Student: The target is tubulin-specific chaperone A from Saccharomycetales: MAPSQLEIKTKALGRLIKEESLYQDELKAQEAHVEQLKSSGADQYDLKKQVEVLDDTKNVIPEIRKKIDEAQQSLEEFLKEYQGTEDLTASKENIELAQKILK

The starting nanobody, numbered sequentially along its chain, is: EVQLVESGGGLVQPGGSLRLSCAASGFYFSLAYMSWVRQAPGKGLEWIGRILRSGSADYNPSLKSLVTISRDNSKNTLYLQMNSLRAEDTATYYCAKHAPRSSHAPGDLGALDYWGQGTTVTVSS

Computed backbone of the complex, before any changes:
Amino acid sequence: MAPSQLEIKTKALGRLIKEESLYQDELKAQEAHVEQLKSSGADQYDLKKQVEVLDDTKNVIPEIRKKIDEAQQSLEEFLKEYQGTEDLTASKENIELAQKILK
Amino acid sequence: EVQLVESGGGLVQPGGSLRLSCAASGFYFSLAYMSWVRQAPGKGLEWIGRILRSGSADYNPSLKSLVTISRDNSKNTLYLQMNSLRAEDTATYYCAKHAPRSSHAPGDLGALDYWGQGTTVTVSS
């Protein structure tokens, strides 16, 4: 069965929220890894490569938050005109989670 | 509904060059690390390289002189340029997406959550 527009938009926002959490975890892990390499006197080339990965991870956070903001707005606009009978609990929960992330 | 579709494979003469493409859809390509992996007939998987969101790449040291990975985020496309091909480069070549989870070792194939079906490259006279 084809998913409804409510389901599509709700799941799209949910996937972005989950991915943002995973990138935050990656950022914390990479920060710790770089600090470990610095304190252990790691090879300069290896450290430079890991700092590059750290900087790349830092840069993804604002990009995924921008996509969360866009998906949240799209879902909110859809809900303003929604007159169906589907359960709205998941969509409202995802909007609330997105708002906490974007605060 | 992540999809990765490789193309550009085929028959090439030793010493030749070939560029493979991977068309990506169903995810935000610009946010993902991507890898190329190959499998020669009867052999295990061999990681070729990984490309960061920025376009900077890490390579398998044994292949570094033969390959260049690039990406075009505006076209959702990943590329593998191969030069000076030999018979041992005959393989199926796969495009793969990294999961968002941590991977400090670029060649960790366990970090790849979606794979294409592959495109076959045959290097023969």

Tutor: Every structure and effect here comes from comparing computed models of the complex, not from measurement.

Student: Does p.His104Gly render the binder less effective at binding the target?

Tutor: Yes, it is predicted to be less effective. His104, in the binder's CDR3 loop, hydrogen-bonds to target Gln30 and rests against Gln30 and His33. With glycine, the binder has no reliable placement. Losing the ring probably costs those contacts and may loosen the loop. The starting design remains the incumbent, our best so far.

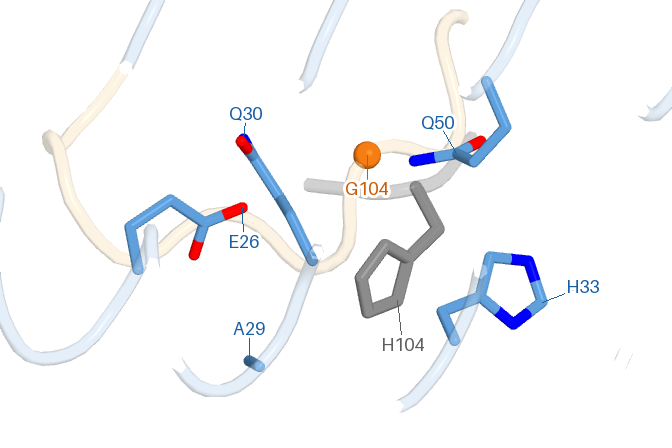
Binder p.His104Gly near target Gln30, His33 and Gln50, with the old side chain gray, the new residue orange and target residues blue. Here and below, any dashes link polar atoms that lie close in one sampled model; some don't hold up in repeat predictions, and the text doesn't count them.

Student: What verdict would you give p.Asp58Gly with p.Arg101Glu?

Tutor: Unfavourable; predicted binding goes down. Binder Asp58 forms a salt bridge with target Lys49, while binder Arg101 grazes target Glu26. The new design cannot be placed with confidence. Deleting a charge pair could hurt, as could bringing two acidic groups together, but their effects cannot be separated here.

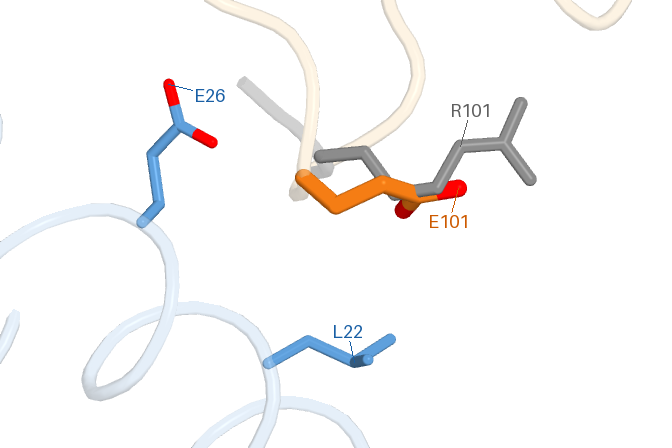
Binder p.Arg101Glu beside target Leu22 and Glu26.

Student: Is p.Arg53His likely to be harmful to binding?

Tutor: Yes, it is predicted to be harmful. Arg53, in CDR2, forms a salt bridge with target Asp56 and lies against Asp56 and Val60. Histidine is shorter and mostly uncharged, so it probably cannot do both jobs, though the resulting pose is too uncertain to interpret.

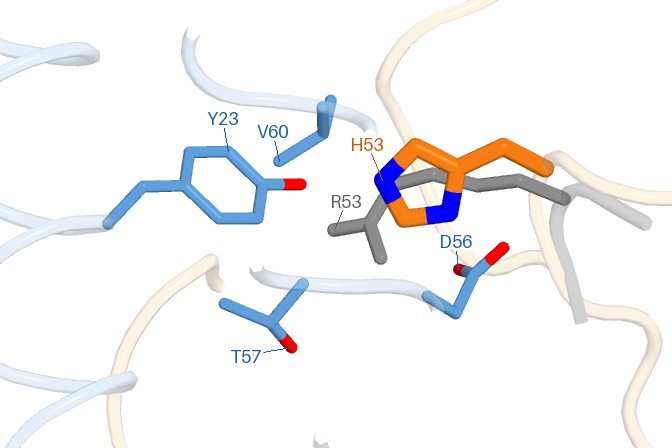
Binder p.Arg53His with target Tyr23, Asp56, Thr57 and Val60.

Student: Any binding penalty from p.Ser54His?

Tutor: None predicted, and no bonus either. Binder Ser54 has a backbone hydrogen bond to target Asp56, whereas histidine only brushes Asp56 and Glu63. That suggests a tolerant position at the edge of the interface. A tie leaves the incumbent in place.

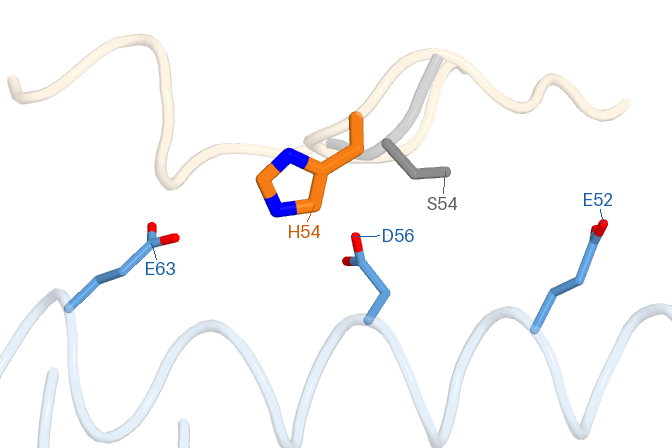
Binder p.Ser54His near target Glu52, Asp56 and Glu63.

Student: What would you expect if p.Leu52Asn were applied to the binder?

Tutor: Expect weaker binding, likely. Binder Leu52 sits against Glu52, Val53 and Asp56 on a target helix, and asparagine leaves no trustworthy pose. Although two of those target residues are charged, their carbon portions and the valine plausibly suit leucine better than a small polar amide.

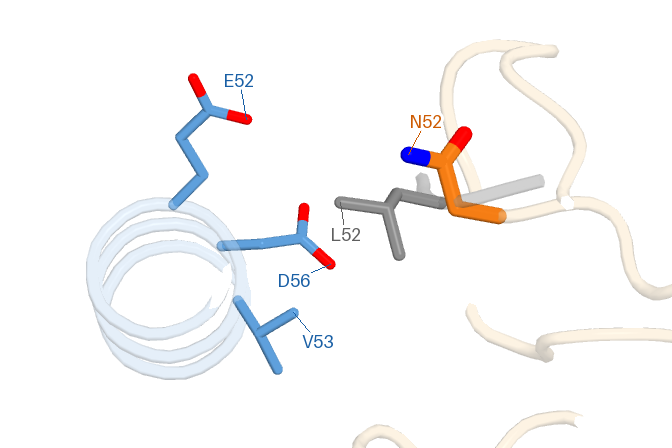
Binder p.Leu52Asn with target Glu52, Val53 and Asp56.

Student: Does p.Tyr28Ile render the binder less effective?

Tutor: No; it is modelled as about equally effective. Tyr28, in CDR1, contacts target Leu16 and Lys67, and isoleucine adds Glu19 and Ile64 to these. Elsewhere, binder Leu31 loses target Lys67, binder Leu52 loses target Glu52, and binder Ser54 loses its backbone bond to target Asp56. The gains and losses may cancel, and Tyr28 stays.

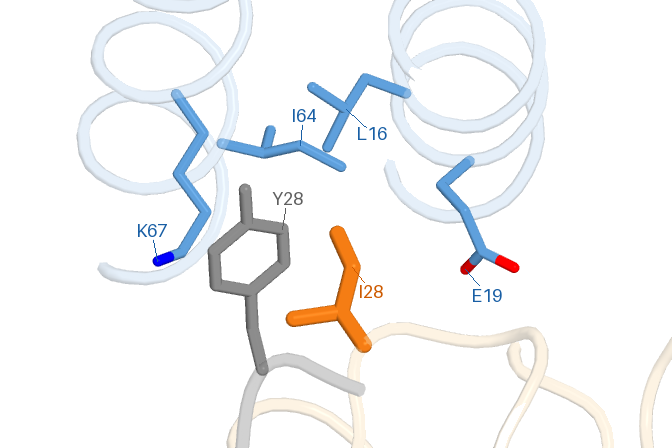
Binder p.Tyr28Ile among target Leu16, Glu19, Ile64 and Lys67.

Student: What verdict would you give p.Pro100Ile?

Tutor: Favourable; predicted binding goes up. Pro100, in CDR3, leans on target Leu22 and Tyr23. Isoleucine keeps both and also reaches Glu19, one helical turn away. Its branched hydrocarbon side chain seems to cover this patch more fully, and releasing proline's backbone constraint may help too. This design becomes the incumbent.

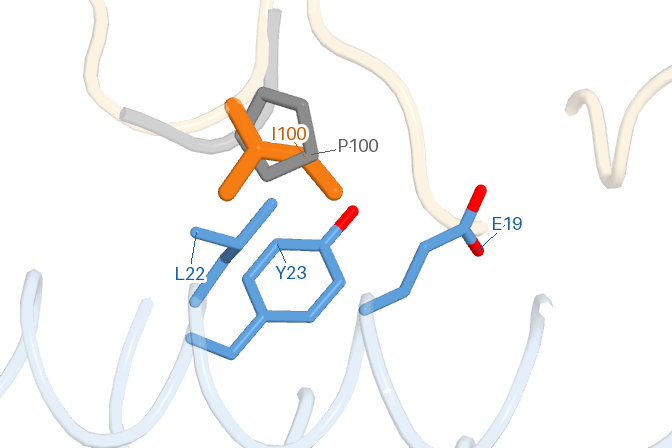
Binder p.Pro100Ile beside target Glu19, Leu22 and Tyr23.

Student: Is p.Tyr33Ile likely to be harmful to binding?

Tutor: No, it is predicted to be beneficial. In the incumbent, Tyr33 of CDR1 presses on target Asp56 and hydrogen-bonds to it. Isoleucine hardly reaches Asp56, but binder Leu52 gains packing against that residue and binder Arg53 gains a backbone hydrogen bond to it. Removing the bulky ring may let CDR2 settle closer, so the benefit looks indirect. Ile33 joins Ile100 in the incumbent.

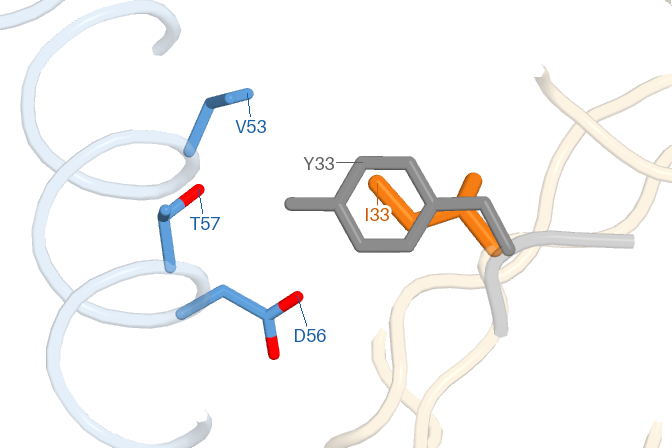
Binder p.Tyr33Ile near target Val53, Asp56 and Thr57.

Student: Any binding penalty from p.Ser102Asn with p.His104Phe?

Tutor: None; the prediction is a bonus. Binder Ser102 only skims target Glu26, while Asn102 makes a backbone hydrogen bond to it. Binder His104 at this stage contacts target His33 and has a backbone bond to Gln50; Phe104 keeps both and adds packing on Ala29 and Gln30. A larger, nonpolar ring plausibly lies well along this helix, but neither substitution can take sole credit. Both enter the incumbent.

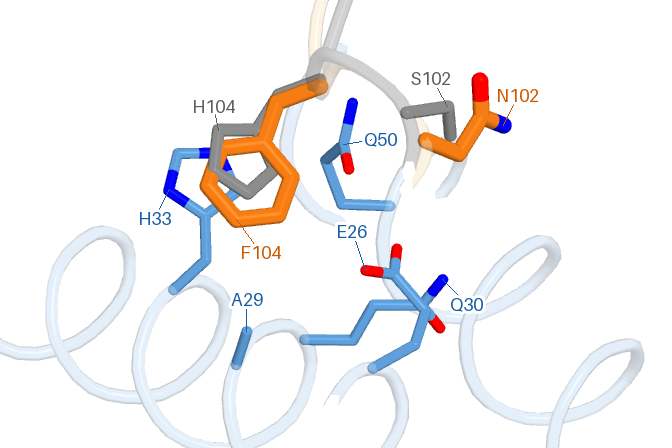
Binder p.Ser102Asn and p.His104Phe with target Glu26, Ala29, Gln30, His33 and Gln50.

Student: What would you expect from p.Asn102Arg?

Tutor: Expect weaker binding, likely. The backbone hydrogen bond to target Glu26 disappears, and arginine makes only glancing contact there. An opposite charge nearby does not guarantee a salt bridge, and the local shape of the loop may matter more. The binder keeps Asn102.

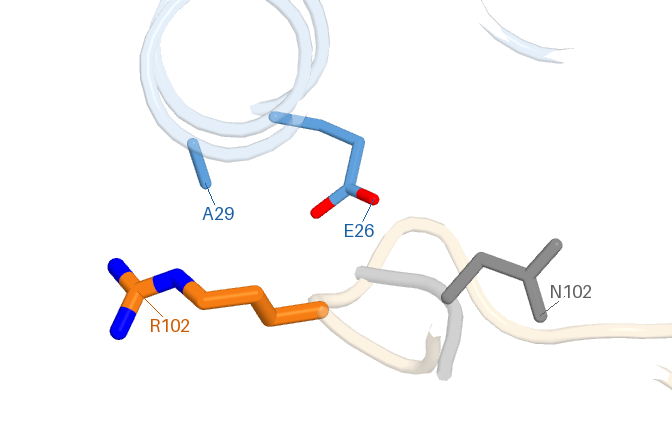
Binder p.Asn102Arg near target Glu26 and Ala29, with the old binder laid onto the new pose.

Student: Does p.Ile100Pro render the binder less effective?

Tutor: Yes, far less effective in the prediction. Proline still meets target Leu22 and Tyr23 but gives up Glu19, and binder Asn102 loses its backbone bond to target Glu26. This suggests that Ile100 both supplies packing and helps position the rest of CDR3.

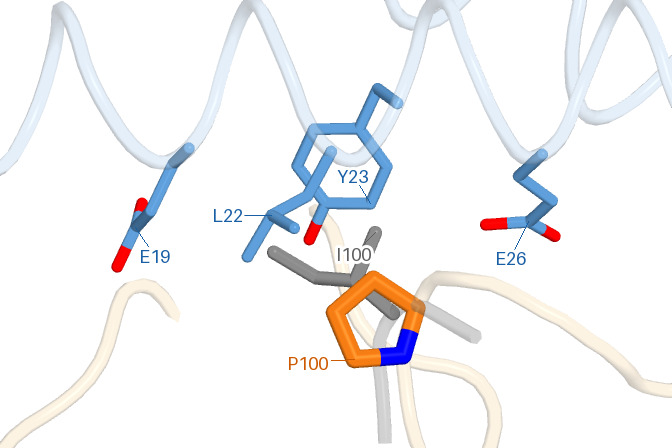
Binder p.Ile100Pro with target Glu19, Leu22, Tyr23 and Glu26.

Student: What verdict would you give p.Leu52Asn in the present incumbent?

Tutor: Unfavourable; predicted binding falls steeply. Leucine covers target Glu52, Val53 and Asp56, whereas asparagine retains only Asp56. Binder Arg53 and Ser54 both lose their backbone bonds to target Asp56, and binder Leu31 loses contact with target Glu63. As this substitution also hurts the starting design, leucine's nonpolar bulk probably helps seat CDR2 in both.

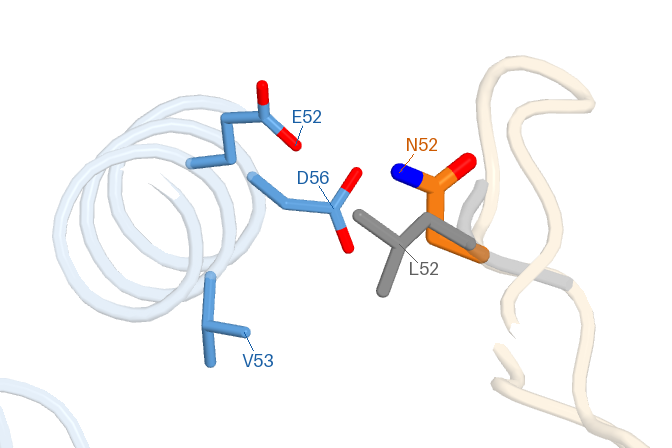
Binder p.Leu52Asn beside target Glu52, Val53 and Asp56.

Student: Is p.Phe104Tyr likely to be harmful to binding?

Tutor: No, it is predicted to be neutral. Tyrosine keeps target Gln30 and His33 and picks up Glu26 and Val53, but loses Ala29 and the backbone bond to Gln50. Binder Ser103 gains hydrogen bonding to target Glu26, while binder Leu31 loses target Glu63. Either six-membered ring seems to fit, and the new polar contacts bring no net advantage. Phe104 stays.

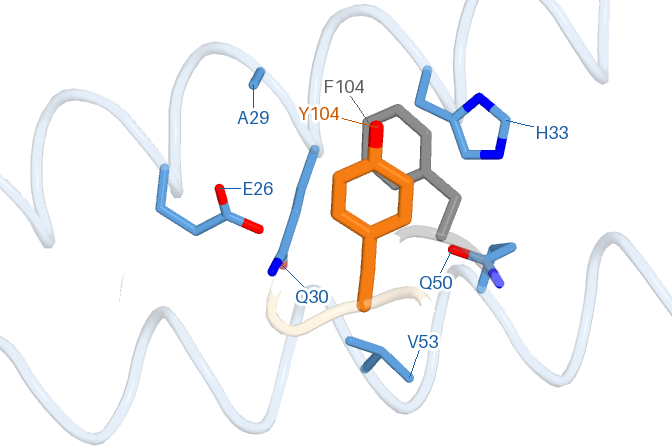
Binder p.Phe104Tyr among target Glu26, Ala29, Gln30, His33, Gln50 and Val53.

Student: Any binding penalty from p.Ile100Asn with p.Arg101Phe?

Tutor: Yes, a large predicted penalty. Binder Asn100 retains target Tyr23 but loses Glu19 and Leu22. The incumbent's Arg101 has a salt bridge with target Glu26, which phenylalanine trades for packing on Leu22 and Glu26. Binder Asn102 also loses its bond to target Glu26, and binder Leu31 its contact with target Glu63. Both the reduced nonpolar cover at position 100 and the missing charge could contribute.

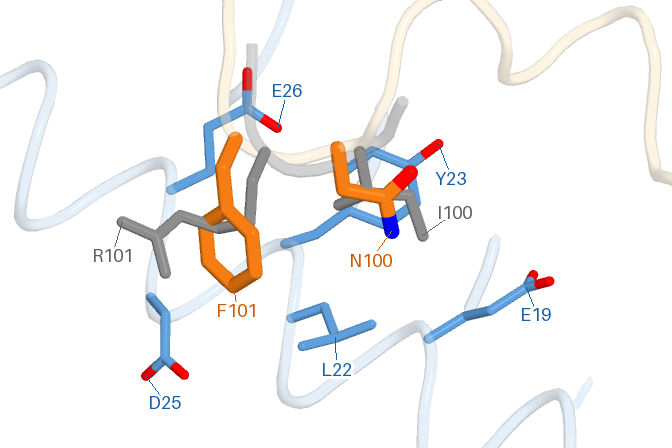
Binder p.Ile100Asn and p.Arg101Phe with target Glu19, Leu22, Tyr23, Asp25 and Glu26.

Student: What would you expect if p.Leu31Ile were applied?

Tutor: Expect much weaker binding. Leu31, in CDR1, has a backbone hydrogen bond to target Tyr23 and rests on Glu63 and Lys67. Isoleucine instead lies against Tyr23 and Val60 without that bond, and binder Arg53 loses its contact with target Val60. The two side chains are isomers, but isoleucine branches nearer the backbone, which may shift how the loop sits.

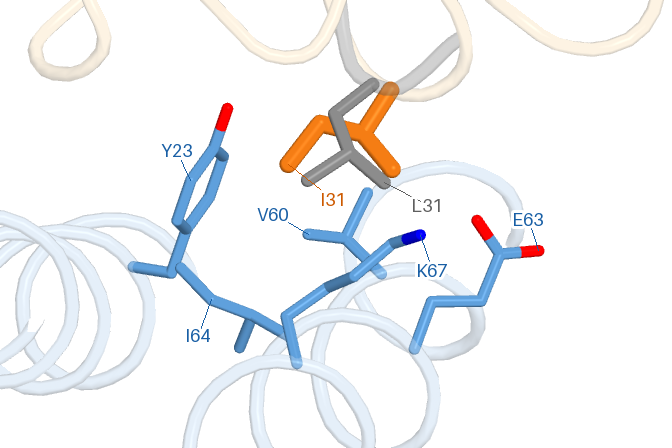
Binder p.Leu31Ile among target Tyr23, Val60, Glu63, Ile64 and Lys67.

Student: Does p.Tyr28Ile render the present incumbent less effective?

Tutor: No; predicted binding is about the same. Isoleucine keeps target Lys67 but loses Leu16, while binder Leu31 exchanges target Lys67 for Val60. The contacts differ from those in the earlier Ile28 design, yet the outcome matches, suggesting some latitude here. The incumbent keeps Tyr28.

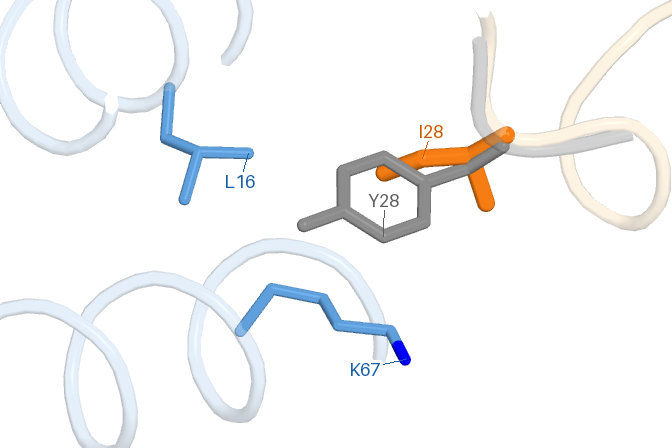
Binder p.Tyr28Ile beside target Leu16 and Lys67.

Student: What verdict would you give p.Ile100Pro with p.Asp108Ser?

Tutor: Unfavourable; predicted binding drops sharply. Proline again loses target Glu19, and binder Leu52 loses target Val53. Binder position 108 has no consistent contact with the target as either residue. Since p.Ile100Pro alone causes a large drop, it is probably the main cause, and p.Asp108Ser does not rescue it.

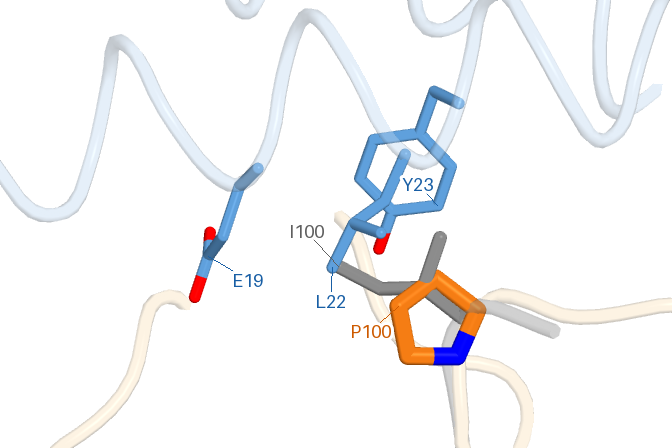
Binder p.Ile100Pro near target Glu19, Leu22 and Tyr23.

Student: Which design is best overall?

Tutor: The incumbent carrying p.Tyr33Ile, p.Pro100Ile, p.Ser102Asn and p.His104Phe. It is predicted to bind far better than the start, with a confidently modelled interface. Its sequence is: EVQLVESGGGLVQPGGSLRLSCAASGFYFSLAIMSWVRQAPGKGLEWIGRILRSGSADYNPSLKSLVTISRDNSKNTLYLQMNSLRAEDTATYYCAKHAIRNSFAPGDLGALDYWGQGTTVTVSS

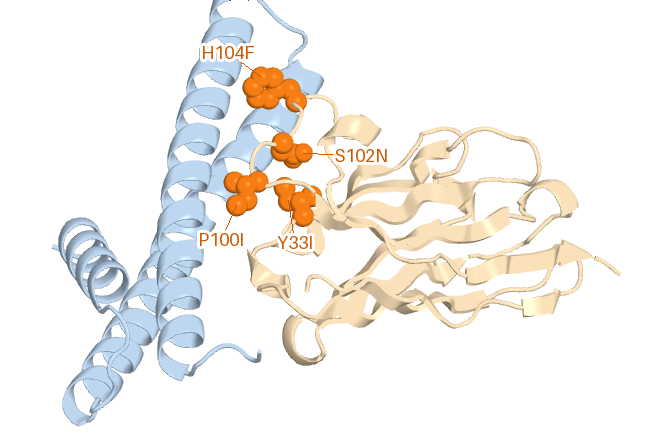
The whole final complex, with the target pale blue, the binder pale orange and side chains that differ from the start as orange spheres.

Student: What does this target want from a binder?

Tutor: The predictions favor well-fitted nonpolar side chains along its helices, with polar contacts to two acidic target residues, Glu26 and Asp56. In CDR3, that means Ile100 against target Glu19, Leu22 and Tyr23, and phenylalanine or tyrosine at 104 against target Gln30 and His33. Between them, binder Arg101 and Asn102 engage target Glu26 through a salt bridge and a backbone bond, although no design isolates the arginine's contribution.

In CDR2, they favor Leu52 over target Glu52, Val53 and Asp56, with the long, positive Arg53 pairing with that aspartate. In CDR1, they favor Leu31, with its backbone bond to target Tyr23, and isoleucine over tyrosine at binder position 33. There is more freedom at binder positions 28 and 54, which accept isoleucine and histidine respectively.

The binder residues they disfavor are proline at 100, asparagine at 52, isoleucine at 31, histidine at 53, arginine at 102 and glycine at 104. They also disfavor pairing Gly58 with Glu101, or Asn100 with Phe101, each of which removes a salt bridge. Above all, they favor side chains shaped to pack closely while preserving the loops' backbone hydrogen bonds to the target.